# Mutating a nanobody against ribosomal protein L14E/L6E/L27E

The nanobody covers a surface of strands, neighbouring loops and the edge of a helix on ribosomal protein L14E/L6E/L27E from Lachnospiraceae. Exposed hydrophobic side chains lie there among acidic and basic ones. All structures and binding outcomes here come from computation, and none from measurement.

Target sequence: MLEIERGMVVKSLAGHDKTQLYVIISVEGEYVYLADGKCRTMDHLKKKKKKHIQLTSYVDEDIRLGGRIENSSIRKLLKSVAAKQELEIQS

Starting nanobody: QVQLVESGGGLVQAGGSLRLSCAASGSNFRPGLMGWYRQAPGKQRELVAVILSSGDPNYADSVEGRSTISSDNAKNTVYLQLSSLKPEDTAVYYCNALIVFLDGDGSAYDYWGQGTQVTVSS

Folding the sequences together gives this model.
Amino acid sequence: MLEIERGMVVKSLAGHDKTQLYVIISVEGEYVYLADGKCRTMDHLKKKKKKHIQLTSYVDEDIRLGGRIENSSIRKLLKSVAAKQELEIQS
Amino acid sequence: QVQLVESGGGLVQAGGSLRLSCAASGSNFRPGLMGWYRQAPGKQRELVAVILSSGDPNYADSVEGRSTISSDNAKNTVYLQLSSLKPEDTAVYYCNALIVFLDGDGSAYDYWGQGTQVTVSS
């Protein structure tokens, strides 16, 4: 099974935020703590069970390796991933 | 600049209790996810408990039922109450916090405390 790690971009599979993209900020037991830099900022993380997310192939290396994390950087990241996924669908 | 200051560790007899505190000091910030990890000699660091600023906690199985994590958001402080302590709980307990600075768009860093020793004698 693929290891779920900080920095991975994921899609919500359940709840009122189904299909929304997030980046993983922390992984603790069966839970992940998520940010989108918009409604779920770094001081207002979303808690979800691992079984309620789906991994994408996208990982932000700066976030994975630690260091400073900005809400604007998260917004840019997720906008870029969403655009790339739309192009892949059209191919 | 933010500093995490841990307190409440020490030597305790088995069956006893301890309350650990971690205060985030500094200015112009909010903590995000805060919590406690521990590392015994020769073992990997492991989760003990974390809590969101909303008060939503998450506990490791090894301490669930005999630990309580809580926060005082006005003081930027998180507390861990450990009860029914066992010699196996002997470890260095580390505070960890995701600290969000209020400058501009909100930037965040993970901070770790220096650790506080908890020793449980039989």
């Amino acid at each position: 099974m693929l290891e779920i790690e900080r920095g991975m971009v994921v899609k919500s599979l359940a709840g009122h935020d189904k299909t929304q993209l997030y980046v993983i900020i922390s992984v603790e037991g069966e839970y992940v703590y998520l940010a989108d830099g918009k409604c779920r900022t770094m001081d207002h993380l979303k808690k979800k069970k691992k079984k309620h997310i789906q991994l994408t192939s996208y990982v932000d290396e700066d976030i994975r390796l630690g260091g400073r994390i900005e809400n604007s950087s998260i917004r840019k990241l997720l906008k870029s991933v969403a655009a790339k996924q739309e192009l892949e669908i059209q191919s | 600049q933010v500093q995490l200051v841990e307190s409440g560790g020490g030597l305790v007899q088995a069956g006893g209790s301890l309350r650990l505190s971690c205060a985030a000091s500094g200015s112009n910030f909010r903590p995000g996810l805060m919590g406690w990890y521990r590392q015994a000699p020769g073992k990997q660091r492991e989760l003990v408990a974390v809590i969101l600023s909303s008060g939503d906690p998450n506990y490791a199985d090894s301490v669930e039922g005999r630990s309580t994590i809580s926060s005082d958001n006005a003081k930027n402080t998180v507390y861990l109450q450990l009860s029914s302590l066992k010699p196996e709980d002997t470890a260095v307990y580390y505070c960890n916090a995701l600290i969000v600075f209020l400058d501009g768009d909100g930037s965040a860093y993970d901070y770790w405390g220096q650790g506080t020793q908890v020793t449980v004698s039989s």

Numbering is sequential along each chain and follows no antibody scheme. Mutations are always in the binder, and each variant is compared with the parent, the best design so far.

## Proline 31 to histidine, serine 53 to arginine

Predicted binding is improved by this pair. In CDR1, His31 grazes target Asp43, where proline made no steady contact. In CDR2, Arg53 only brushes that aspartate, as serine did. Extra positive charge near an acid may help, but these faint contacts explain little, and binder Val50 loses its packing. Both mutations enter the parent.

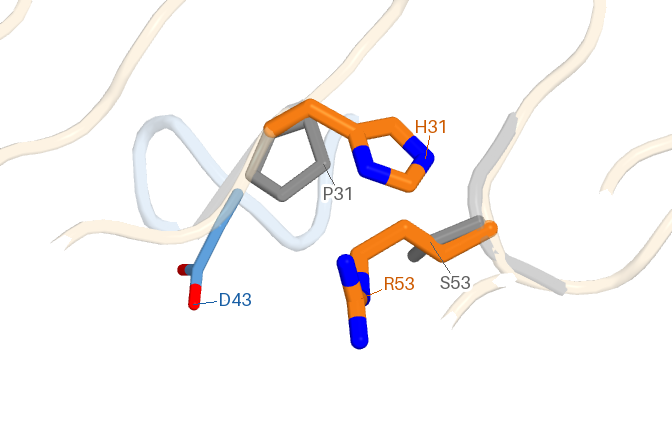
Proline 31 to histidine and serine 53 to arginine near target Asp43, with old side chains gray, new ones orange and target residues blue. Throughout, dashed lines are the polar contacts of just the one model drawn; the text counts only contacts that most of the models share.

## Proline 57 to isoleucine

Predicted affinity decreases sharply. This CDR2 position keeps its backbone hydrogen bond to target Lys47, but neighbouring binder Asn58 loses its bond to target Tyr33. Proline's rigid ring may hold the loop in register, and it stays.

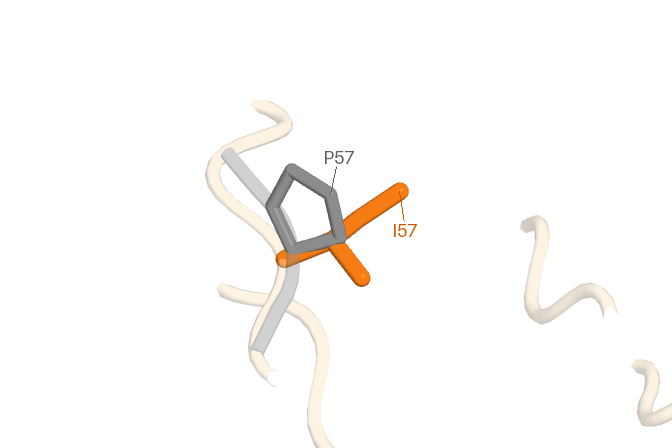
Proline 57 to isoleucine, with no target residue close enough to draw.

## Histidine 31 to threonine, leucine 52 to arginine

This variant is predicted to bind far worse, and has no reliable pose. His31 only grazes target Asp43 in the parent, whereas Leu52 rests against target Tyr33. A long, charged arginine may suit that aromatic contact poorly, though the two effects cannot be separated.

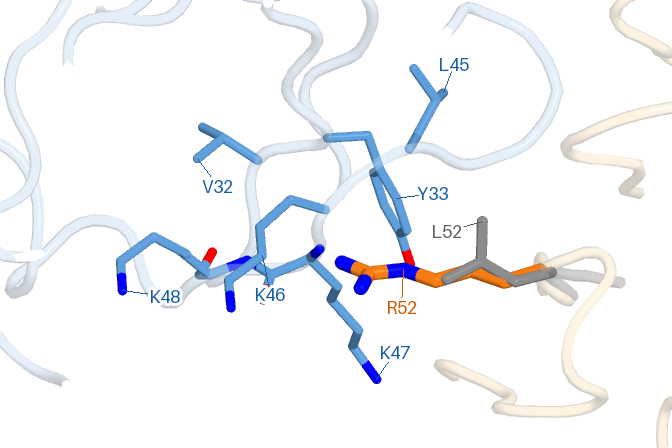
Leucine 52 to arginine, overlaid on the parent's pose near target Tyr33, Leu45 and Lys47.

## Arginine 30 to lysine, alanine 108 to isoleucine

Predicted binding is greatly reduced, and the complex cannot be modelled with confidence. The parent's Arg30 forms a salt bridge with target Asp43. Its Ala108, in CDR3, lies against target Met42 and pairs backbones with target Ile69. Lysine preserves the charge, so crowding by the branched isoleucine seems the likelier problem.

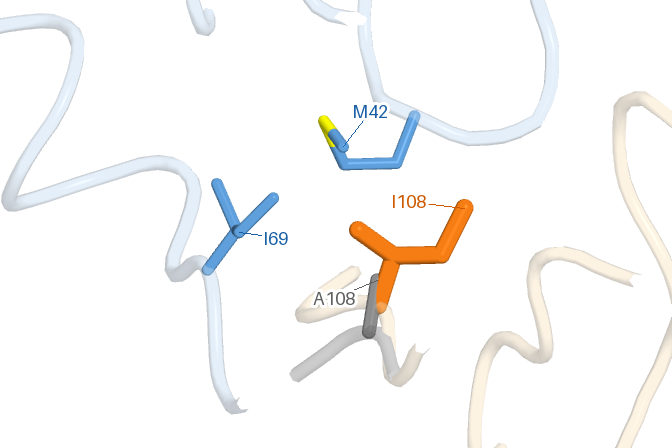
Alanine 108 to isoleucine beside target Met42 and Ile69.

## Leucine 98 to aspartate

The mutation causes a large decrease in predicted affinity. Asp98 in CDR3 still touches target Met42, but it offers a carboxylate where leucine offered a hydrocarbon, probably at the cost of shedding water. Binder Asp110 also loses its salt bridge with target Arg6. The parent keeps leucine.

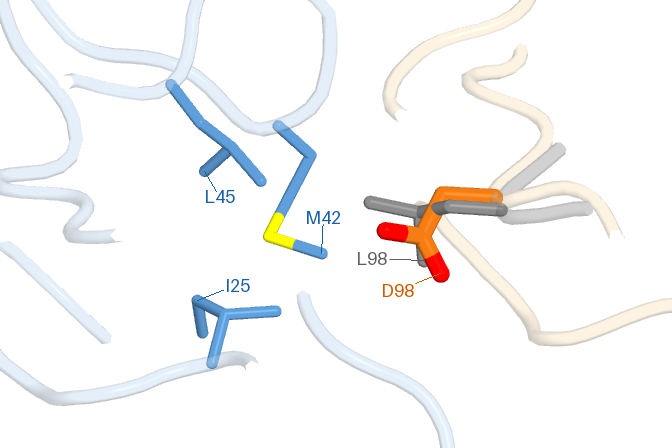
Leucine 98 to aspartate among target Ile25, Met42 and Leu45.

## Glycine 32 to glutamine, alanine 108 to aspartate

Together these are predicted to bind much worse, leaving the pose uncertain. Gly32 skims target Met42 and Asp43 in the parent, and Ala108 also meets Met42. Both replacements add bulk and polarity beside the methionine, and either could be responsible.

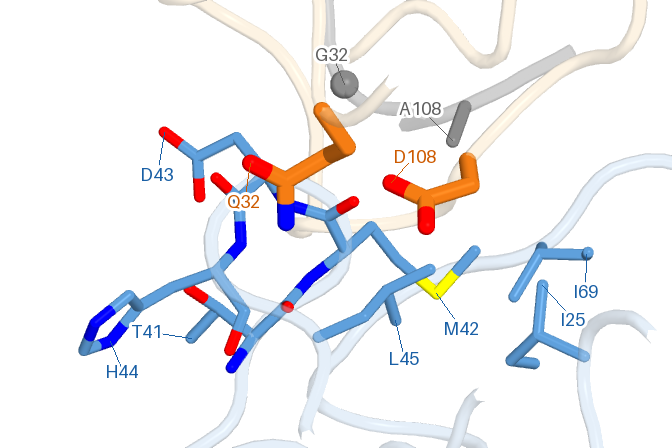
Glycine 32 to glutamine and alanine 108 to aspartate, overlaid on the parent's pose near target Met42, Asp43 and Ile69.

## Valine 100 to glutamine, tyrosine 109 to phenylalanine

Predicted affinity increases with these CDR3 mutations. Gln100 keeps valine's packing against target Met42 and Asp43, and its amide adds a hydrogen bond to the Met42 backbone. Phe109 lies against target Gly67 as well as Arg68, which tyrosine already touched. Binder Arg30 and Arg53 also settle against Asp43. The new bond is a plausible contributor, though it is not tested alone. Both mutations carry forward.

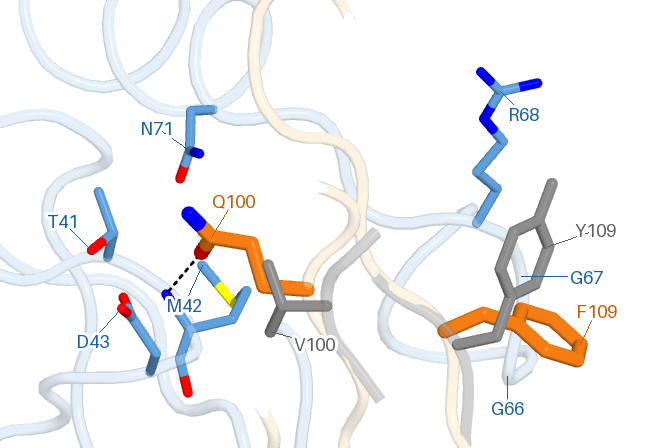
Valine 100 to glutamine and tyrosine 109 to phenylalanine near target Met42, Asp43, Gly67 and Arg68.

## Leucine 33 to tryptophan, asparagine 58 to threonine

Predicted binding is strongly reduced, with no dependable pose. In the parent, binder Leu33 packs against target Tyr33, while Asn58 hydrogen-bonds to that tyrosine and to the target Glu28 backbone. Tryptophan may be too large, and threonine too short to make both bonds.

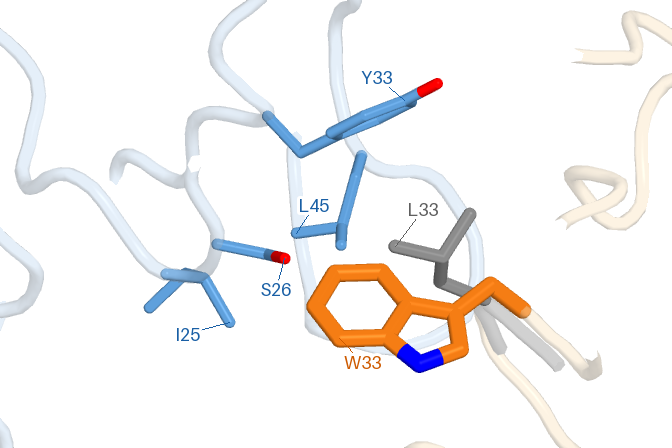
Leucine 33 to tryptophan, overlaid on the parent's pose near target Ile25, Tyr33 and Leu45.

## Arginine 30 to lysine, serine 107 to aspartate

This pair is predicted to bind worse. Lys30 preserves the salt bridge with target Asp43. Asp107 keeps serine's contact with target Arg68 and adds a salt bridge, but sits close to target Glu70. Repulsion there may offset the gain, and binder Gln100 and Phe109 each lose a contact. Neither mutation is kept.

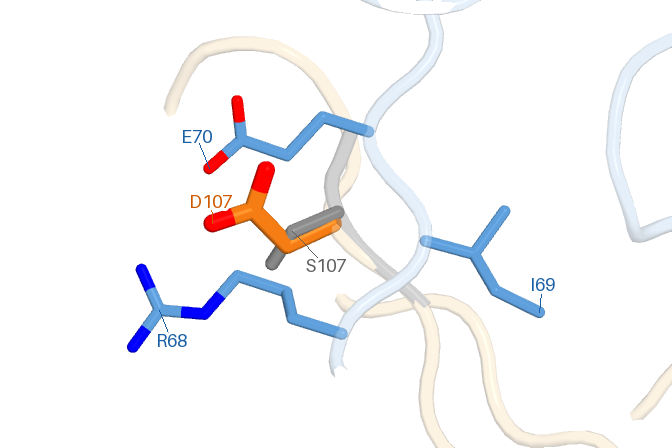
Serine 107 to aspartate beside target Arg68, Ile69 and Glu70.

## Arginine 30 to lysine, asparagine 58 to aspartate

Predicted affinity decreases steeply. Lys30 again bridges to target Asp43, while Asp58 loses both of asparagine's hydrogen bonds and rests against target Tyr31. Aspartate lacks the amide hydrogen-bond donor and brings negative charge near target Glu28, making it the likelier cause.

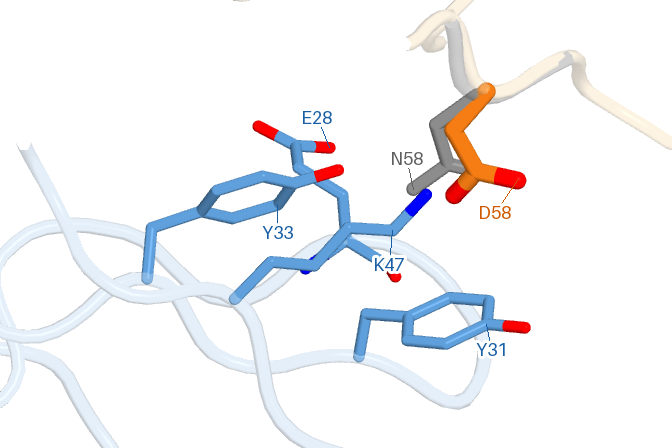
Asparagine 58 to aspartate among target Glu28, Tyr31, Tyr33 and Lys47.

## Aspartate 56 to phenylalanine

On its own, this mutation leaves predicted binding greatly reduced and the pose unresolved. The parent's Asp56 lies against target Lys47 and forms a salt bridge with it. A neutral ring cannot replace that charge pairing, which appears to anchor CDR2.

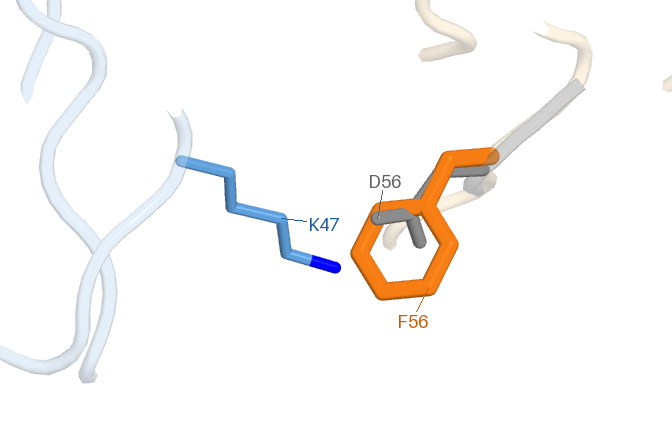
Aspartate 56 to phenylalanine, overlaid on the parent's pose beside target Lys47.

## Phenylalanine 109 to aspartate

Predicted binding is essentially unchanged. Asp109 touches target Gly67 and Arg68 as the ring did, without forming a salt bridge. Nearby, binder Gly106 gains a backbone bond to target Asn71. An aromatic side chain seems dispensable here, but with no clear gain the parent keeps phenylalanine.

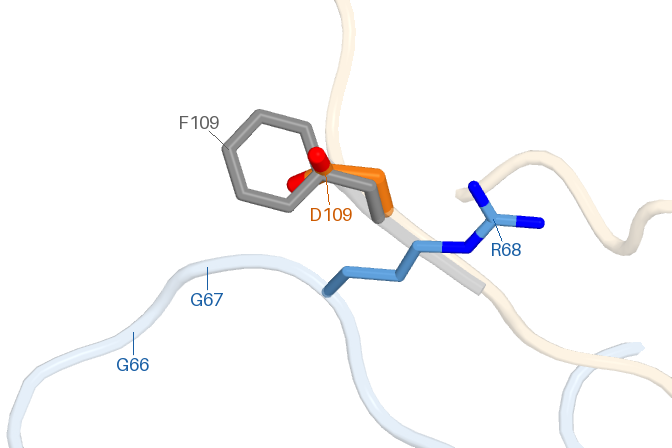
Phenylalanine 109 to aspartate beside target Gly66, Gly67 and Arg68.

## Aspartate 110 to phenylalanine

The variant is predicted to bind better. This CDR3 position gives up a salt bridge with target Arg6, and the new ring packs against target Ile25 and Ile69. Covering these hydrophobic side chains is probably worth more than an ion pair competing with water. Phe110 joins the parent.

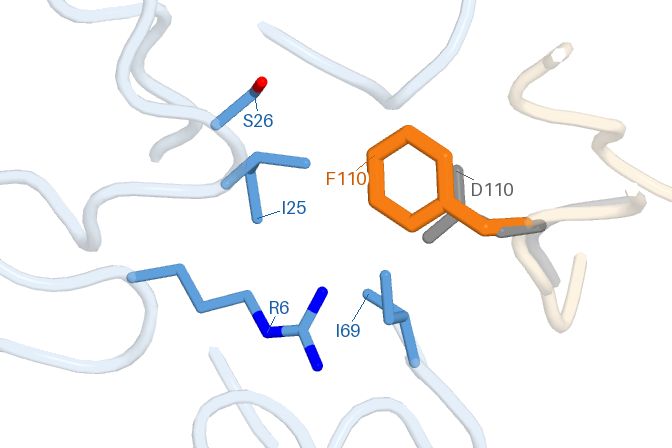
Aspartate 110 to phenylalanine near target Arg6, Ile25 and Ile69.

## Leucine 33 to valine

Shortening this CDR1 side chain decreases predicted affinity markedly. Valine loses leucine's contact with target Tyr33 and only grazes target Leu45. Binder Val50 picks up the tyrosine, but Phe110 loses target Ile69. Leucine's reach seems necessary to fill this space, and it stays.

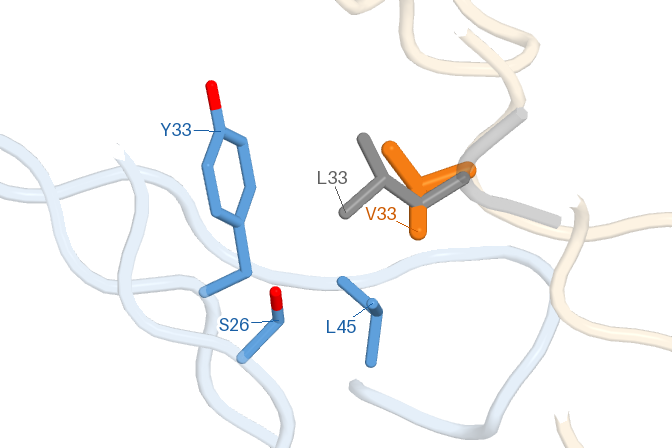
Leucine 33 to valine near target Ser26, Tyr33 and Leu45.

## Leucine 52 to tyrosine, asparagine 58 to leucine

Predicted binding is much reduced, and no trustworthy pose emerges. Both parent residues meet target Tyr33, Leu52 by packing and Asn58 by a hydrogen bond. Leucine's side chain cannot make that bond, and tyrosine may crowd the site. Their shares of the loss are unknown.

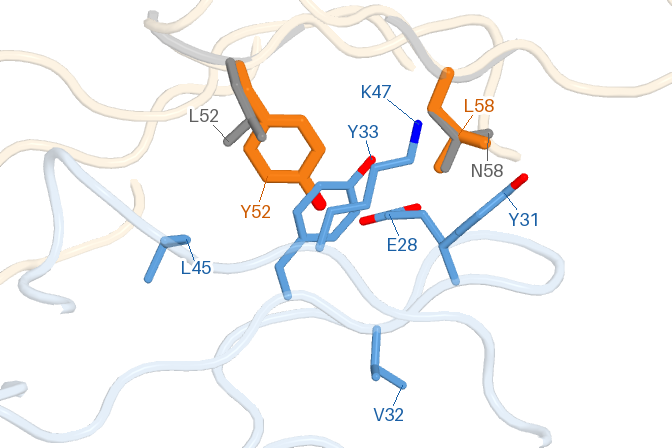
Leucine 52 to tyrosine and asparagine 58 to leucine, overlaid on the parent's pose near target Glu28, Tyr33 and Lys47.

## Aspartate 56 to glycine, phenylalanine 110 to threonine

The combination is predicted to bind far worse, with its placement in doubt. It removes the charge paired with target Lys47 and the ring covering target Ile25 and Ile69. Earlier single mutations suggest that both matter.

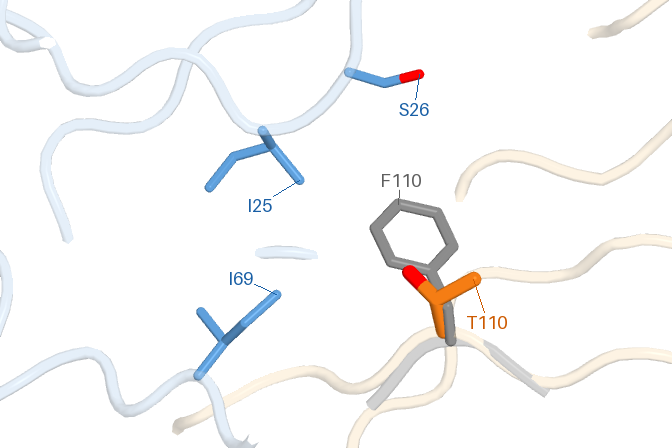
Phenylalanine 110 to threonine, overlaid on the parent's pose near target Ile25 and Ile69.

## Asparagine 58 to tryptophan

A large decrease in predicted affinity follows. Trp58 leans on target Glu28 but makes neither of asparagine's hydrogen bonds. Binder Tyr37, Asp56 and Leu98 also lose packing, suggesting that the bulky ring shifts the interface. This mutation isolates the importance of Asn58, which is retained.

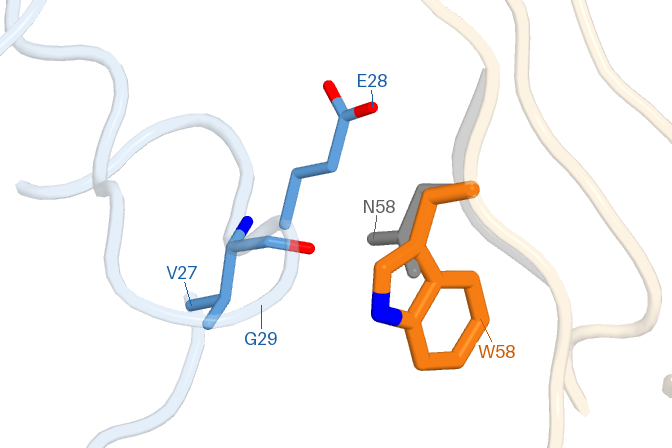
Asparagine 58 to tryptophan near target Val27, Glu28 and Gly29, with the parent overlaid on the variant's pose.

## Arginine 30 to tryptophan, leucine 52 to phenylalanine

Predicted binding is severely reduced, without a credible pose. Tryptophan cannot reproduce Arg30's salt bridge with target Asp43, and phenylalanine may not fit where Leu52 meets target Tyr33. Either could explain the loss, and both are discarded.

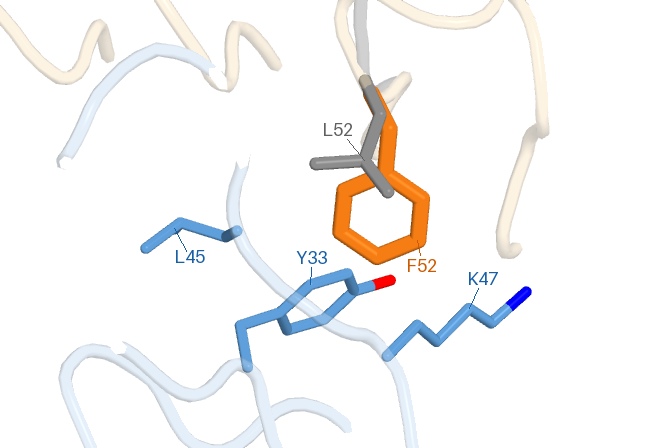
Leucine 52 to phenylalanine, overlaid on the parent's pose near target Tyr33, Leu45 and Lys47.

## The final design and what the target favors

The best design carries His31, Arg53, Gln100, Phe109 and Phe110. It is predicted to bind far better than the starting nanobody, and its interface is modelled with confidence.

Final nanobody: QVQLVESGGGLVQAGGSLRLSCAASGSNFRHGLMGWYRQAPGKQRELVAVILRSGDPNYADSVEGRSTISSDNAKNTVYLQLSSLKPEDTAVYYCNALIQFLDGDGSAFFYWGQGTQVTVSS

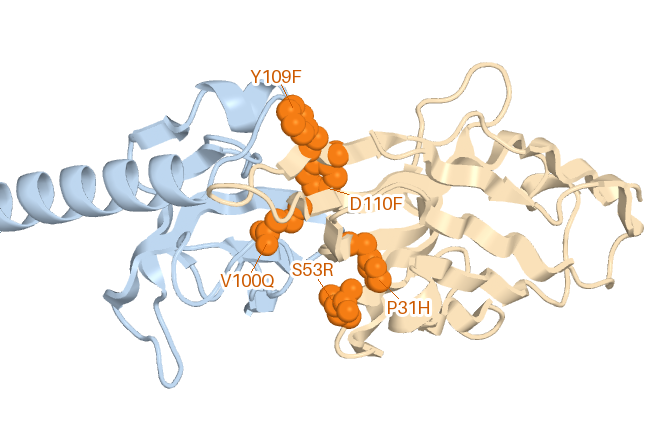
The final complex, with the target pale blue, the binder pale orange and side chains that differ from the start as orange spheres.

The predictions favor well-fitted hydrophobic side chains: binder Leu33 against target Tyr33, Leu98 against target Met42 and Leu45, and Phe110 over target Ile25 and Ile69. Leu52 and the small Ala108 also look worth keeping, although they change only in paired mutations.

Around that packing, the predictions favor binder Asp56 opposite target Lys47, a rigid Pro57, and the Asn58 amide bonding to target Tyr33 and the Glu28 backbone. Near target Asp43, the best design places Arg30 and Arg53, with Gln100 bonding to the target Met42 backbone, though their individual contributions are unresolved. Binder position 109 accepts either a ring or an acid.

The changes to avoid, by these predictions, are acids beside target Met42, loss of the charge at binder position 56, a shorter side chain at 33, and replacement of Pro57 or Asn58. Added bulk at 33, 52 or 108 and an acid near target Glu70 are also suspect, on the weaker evidence of paired mutations.